# Designing a minibinder against a putative restriction endonuclease domain

The target is a putative restriction endonuclease domain-containing protein from Pirellulales.

Target sequence: MITASHLLTAEELFRMSEEETRWCELIEGEILLISPPGFAHAIVSQRVSLLLLEFVDHQQIGQVVIAKAGFLVGRDPDTVMAPDGAFVRQERIDAIGLTSAYFPEAPAMVFEVISPTDRFSEVGRKMRRWLKGGVELAWVIDPTARTITVYQALDNIHVLTDKDSLTGGSVLPGFECRVADLFAGL

Starting binder sequence: GFSPEFLAAKKRFEEIMMAEDAEGAAEKLVELFRDAGNESVTMEKLKDLDPFELAVKLVEYYRYLKQ

Computed backbone of the complex, before any changes:
């Protein structure tokens, strides 16, 4: 537990050094530490990031954001979440602009690659925060189970296995890859 | 679909990461950037990166090639 007596703002977090903040989120004003991932997580994150980046750039529909970039999804107290990757629609970028600060609203889509040390309850709470914050599509990618859980709403969840294809629905129309390809060689 | 050039690059990056040796992946990254004409990415900058950060650097390399 952090022993500070006041709740942090997104602006206070942003002013801290990258070394202090590269592996944390801000949840209703309190710092939540996150663990650095291992190689399997990194490889799967890279695969998804490259496929999304190539698709989104070809379609010119927005930006893929990686490297645990922060999204300000709640205020007073502040919540800043850092997904493994995200997609932001071009019209939102055009309306808001890209700055050095955290992006001031939820992205359209996020993905999170989980590891064996991630607690089920923590993943569930994270997905609820994303969806309540305005995310329209979320992927929870589990290399151990070789599954992808697709959230389109809190009451619209389905699980893909390596027999299935992953699609982007209406958020990333036309995006498709085989689930098995994301886990190949792992 | 995805172009053969993209798929080949993606496969090469996966192979670099599957070595499971962060120093080796960093050395390959320095070599890749240098071969593409960028000598500002050095082992001093990459030596302390964790696997996720190295994977991100490979994605950044891909973006650099597309410029």

Every structure and outcome here comes from computation, and none from experiment.

## Trial 1: F52Y

Does F52Y make the binder worse than the starting design?

Prediction: No, it binds better.

Binder F52, in the fourth helix, nestles among target residues including W23, P37, S45, K68 and D84. Tyrosine keeps most of these contacts and adds a hydrogen bond to D84. The site probably suits an aromatic ring with a polar tip. The F52Y design becomes the current lead.

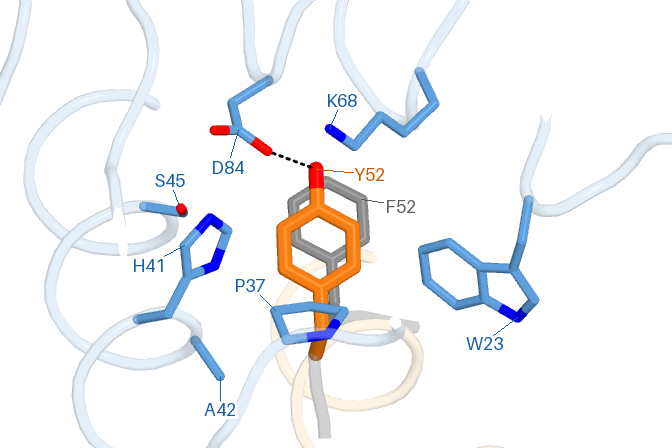
F52Y beside target W23, P37, K68 and D84, with the old side chain gray, the new one orange and target residues blue. These views use one predicted model apiece and draw its polar contacts as dashes; only those that persist from model to model count as bonds in the text.

## Trial 2: A55Q

Which way, if at all, does A55Q move binding?

Prediction: Sharply downward.

Binder A55, also in the fourth helix, lies against target A42 and Q46, with a backbone hydrogen bond to Q46. With glutamine, the model cannot place the binder reliably, so the new contacts are unknown. A long side chain probably has no room where the helices approach so closely. A55 stays.

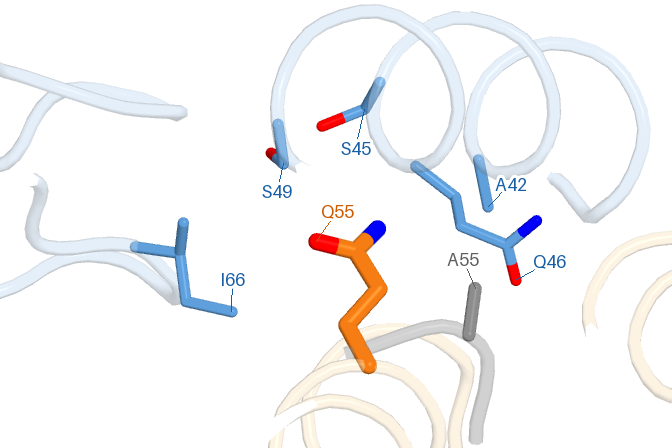
A55Q with target A42, S45 and Q46.

## Trial 3: E60W

Does E60W leave the target held more firmly than the current lead does?

Prediction: No, less firmly.

Neither glutamate nor tryptophan at this fourth-helix position keeps a lasting contact with the target. Elsewhere, binder A55 and R63 lose hydrogen bonds, while R63 gains a salt bridge to target D57. These mixed, indirect changes offer no clear explanation. E60 is retained.

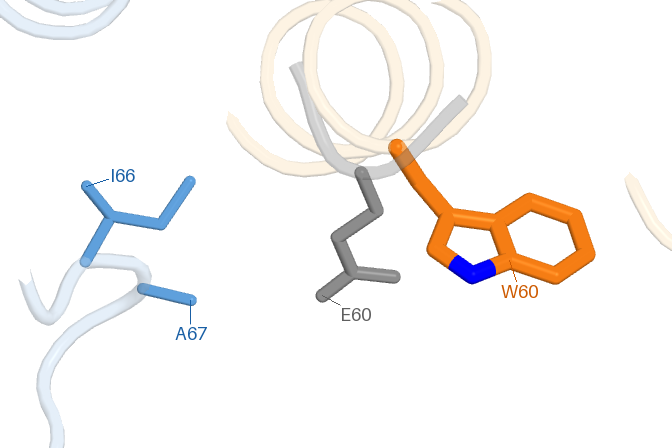
E60W with target I66 and A67.

## Trial 4: F13Y

Is the binder worse with F13Y than the current lead is?

Prediction: Yes, it binds far worse.

Binder F13, in the first helix, rests on target L50. The tyrosine variant has no dependable modelled position on the target. The hydroxyl that found a partner at binder position 52 may here be pushed into nonpolar surroundings without one. F13 stays.

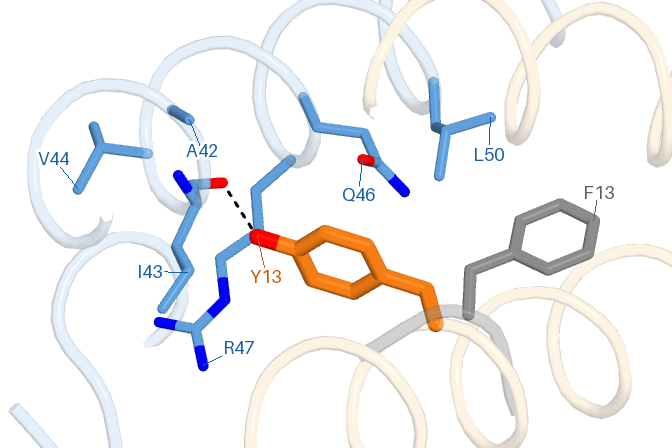
F13Y with target I43, Q46, R47 and L50.

## Trial 5: E60L

In which direction, if any, does binding shift with E60L?

Prediction: Steeply downward.

Binder E60 has no persistent target partner, yet with leucine the binding arrangement becomes uncertain. Contacts do not account for this. Since tryptophan also fared poorly, the binder may benefit from a charged or polar surface here. The lead keeps E60.

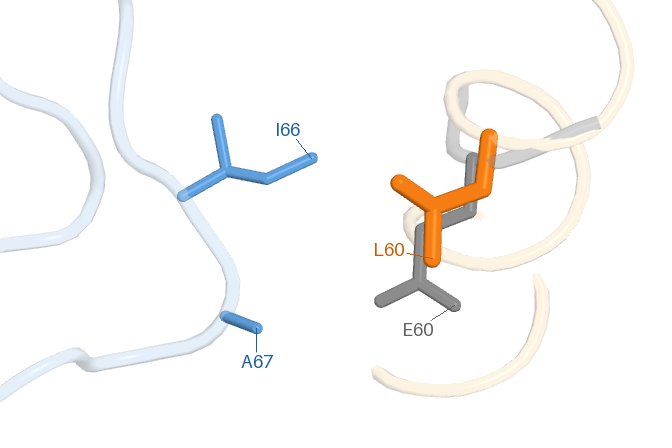
E60L with target I66 and A67.

## Trial 6: Y52G

Would Y52G give a firmer grip on the target than the current lead has?

Prediction: No, a looser one.

Binder Y52 contacts target W23, P37, H41, A42, S45 and K68 and hydrogen-bonds to D84. Glycine only grazes P37 and A42. Removing the ring presumably empties the site, and glycine may also loosen the helix. Small gains elsewhere evidently do not compensate, and Y52 remains.

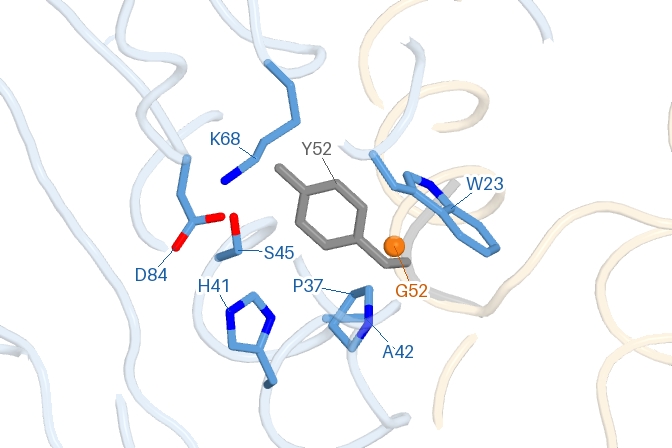
Y52G with target W23, P37, A42 and D84.

## Trial 7: R63D

Does R63D make for a poorer binder than the current lead?

Prediction: Yes, a much poorer one.

From the fourth helix, binder R63 lies along target L53 and hydrogen-bonds to the backbone of target V64. Aspartate does neither, and it brings a negative charge close to target D57. Binder Y52 also loses its bond to target D84. Lost reach and charge repulsion probably both contribute. R63 is kept.

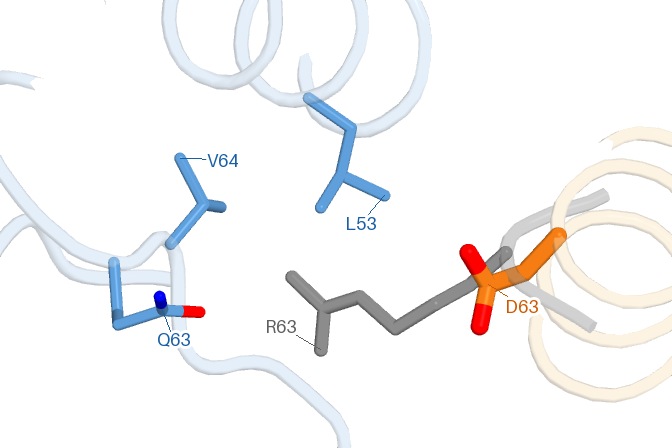
R63D with target L53, Q63 and V64.

## Trial 8: E14Q

Does E14Q send binding up, down or neither way?

Prediction: Down, by a wide margin.

Binder E14, in the first helix, sits against target R47 and forms a salt bridge with it. Glutamine is similar in size but neutral, and the variant yields no trustworthy complex. That points to the negative charge as the important feature. E14 stays.

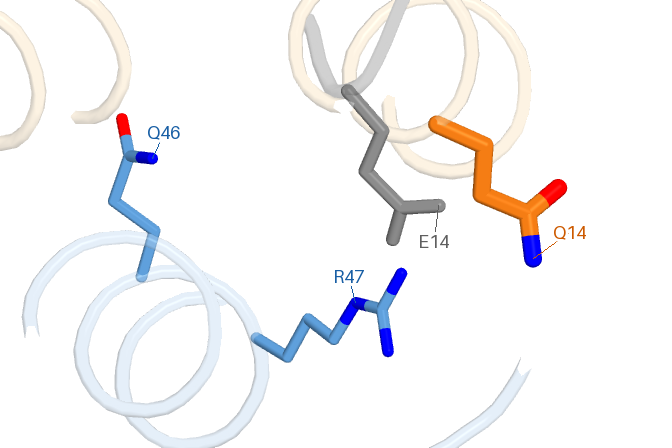
E14Q with target Q46 and R47.

## Trial 9: F13Q

Is the target bound more tightly with F13Q than by the current lead?

Prediction: No, far less tightly.

Glutamine removes the binder ring that meets target L50, and the model no longer settles on a convincing placement. Tyrosine keeps the ring and also fares badly. Both introduce a polar group, which suggests that this position prefers a wholly nonpolar side chain. F13 is retained.

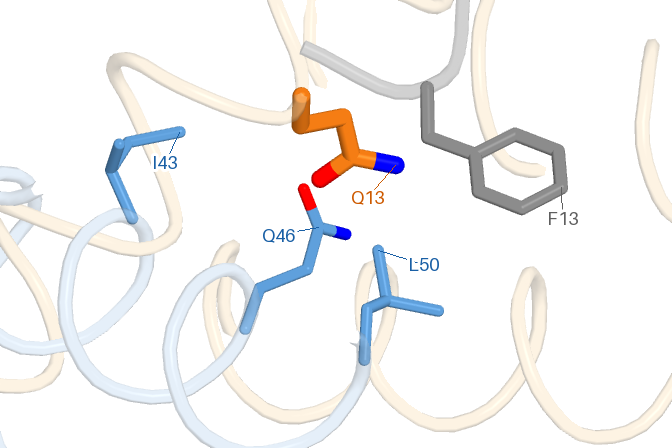
F13Q, overlaid on the earlier design's pose, with target I43, Q46 and L50.

## Trial 10: V59Y

Does the binder fall behind the current lead after V59Y?

Prediction: Yes, it binds much worse.

Binder V59, in the fourth helix, fits among target Q46, S49, L50 and I66. With tyrosine, how the proteins meet is left in doubt. A space that suits compact valine is probably too tight for an aromatic ring. V59 remains.

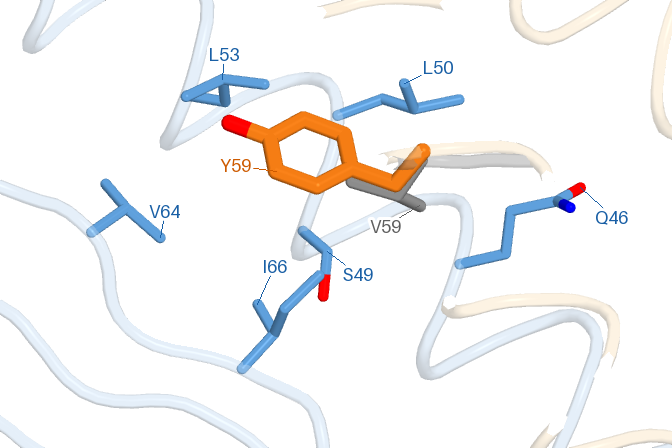
V59Y, overlaid on the earlier design's pose, with target Q46, S49, L50 and I66.

## Trial 11: F6K

What direction, if any, does binding take with F6K?

Prediction: Strongly downward.

Binder F6, in the first helix, covers target L50 and L51 and touches E54. Lysine might seem a partner for E54, but the variant cannot be positioned with any certainty. Trading a ring for a charge beside these leucines probably sacrifices valuable hydrophobic burial. F6 stays.

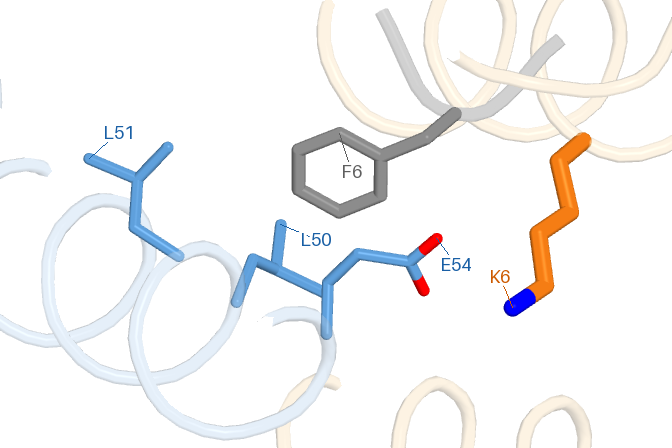
F6K, overlaid on the earlier design's pose, with target L50, L51 and E54.

## Trial 12: K66Q

Does K66Q secure the target more firmly than the current lead does?

Prediction: No, less firmly.

Binder K66, near the end of the fourth helix, forms a salt bridge with target E54. Glutamine only brushes that residue, and amid other shifts binder A55 loses its hold on target Q46. The missing positive charge beside an acidic patch is a plausible cause. K66 is kept.

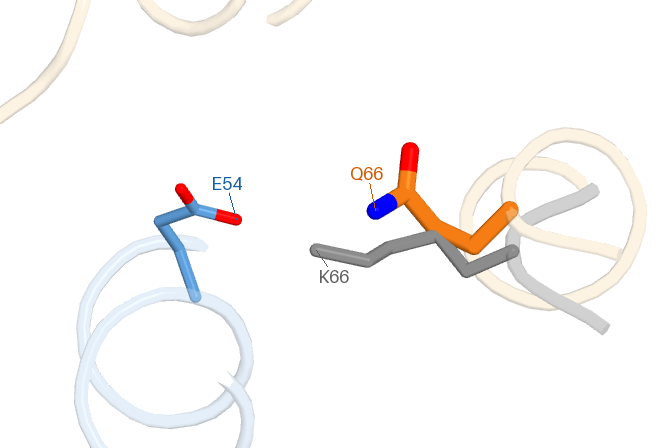
K66Q with target E54.

## Trial 13: K10L

Is the K10L variant a weaker binder than the current lead?

Prediction: No, it binds far better.

Binder K10, in the first helix, touches target R47, L50 and L51, placing its positive charge near that of R47. Leucine removes the charge and rests on L50. The gain probably reflects relieved repulsion and a better match to a nonpolar surface.

Neighboring binder residues adjust too. G1 gains a backbone hydrogen bond to target E54, F2 reaches L50, F6 leaves L51 and E54, and F13 shifts from L50 to Q46. The F52Y/K10L design becomes the current lead.

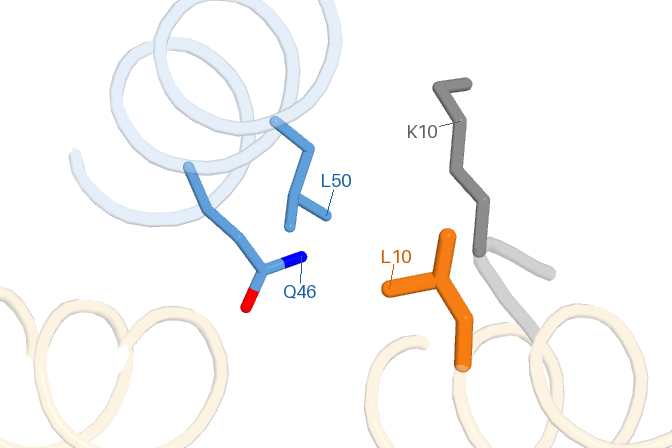
K10L with target Q46 and L50, the old binder overlaid on the new pose.

## Trial 14: F2Y

Which way, if either, does F2Y push binding?

Prediction: Downward.

Binder F2, in the N-terminal loop, lies over target L50, L51 and E54. Tyrosine gains a hydrogen bond to the backbone of L50 but loses contact with L51. The new bond may not repay the lost nonpolar contact and the cost of taking a hydroxyl out of water. F2 stays.

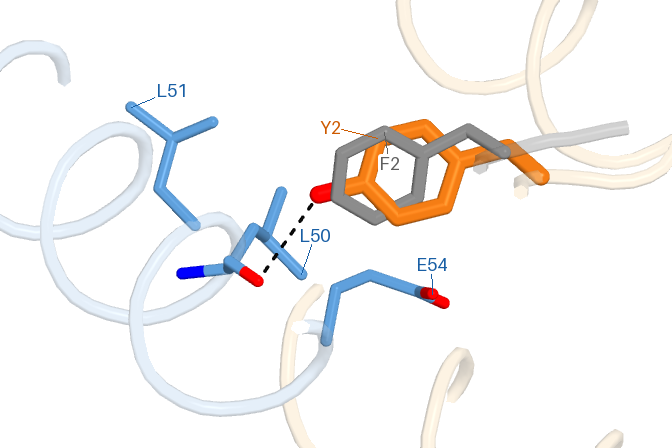
F2Y with target L50, L51 and E54.

## Trial 15: A22L

Does A22L hold the target more firmly than the current lead does?

Prediction: No, about as firmly.

Binder A22, in the second helix, touches target F39, and leucine does the same without finding another partner. Contacts elsewhere show both gains and losses. The position seems to tolerate extra bulk without rewarding it, and A22 is retained.

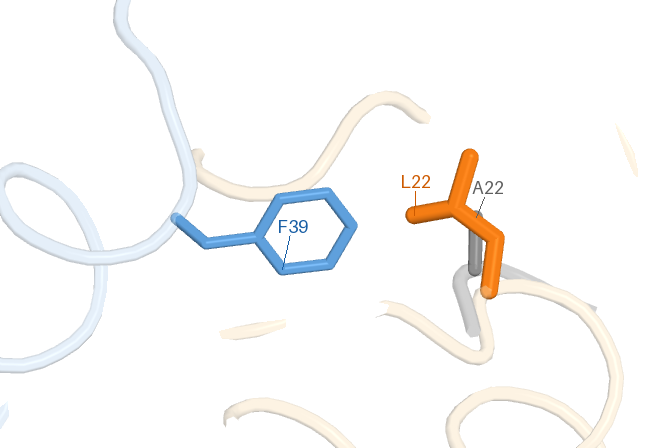
A22L with target F39.

## What this target wants from a binder

The best design overall is F52Y/K10L, which is predicted to bind far better than the starting design and has a confidently modelled interface.

Final binder sequence: GFSPEFLAALKRFEEIMMAEDAEGAAEKLVELFRDAGNESVTMEKLKDLDPYELAVKLVEYYRYLKQ

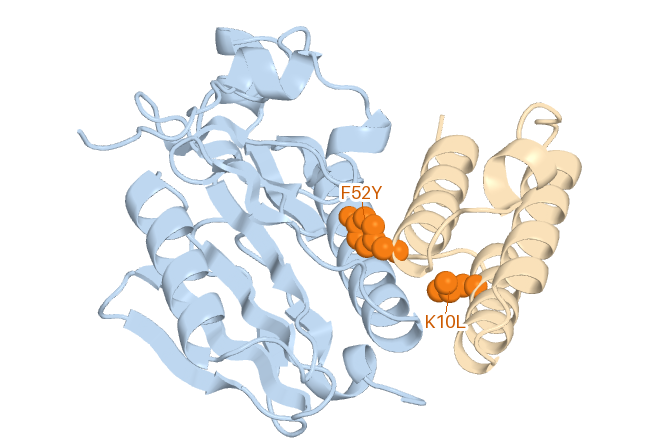
The whole final complex, with the target pale blue, the binder pale orange and the substituted side chains as orange spheres.

The predictions favor nonpolar cover for the target's helical face around L50. Binder F2, F6 and L10 supply it, with F13 alongside at target Q46. Across the interface, they favor tyrosine at binder position 52, where the ring sits by target W23 and P37 and the hydroxyl can find a hydrogen-bonding partner. Between these regions, small side chains suit binder positions 55 and 59, while position 22 accepts alanine or leucine.

The preferred charges complement the target: binder E14 pairs with target R47, and binder R63 and K66 lie toward the target's acidic E54 and D57, although K66 keeps no steady contact in the final model. Binder E60 is also worth keeping, for reasons the contacts do not reveal.

The predictions argue against added polar groups at binder positions 2, 6 and 13, bulk at 55 and 59, loss of the ring at 52 and hydrophobic residues at 60. They also disfavor neutralizing binder E14 or K66, and placing a positive charge beside target R47 or a negative one beside target D57.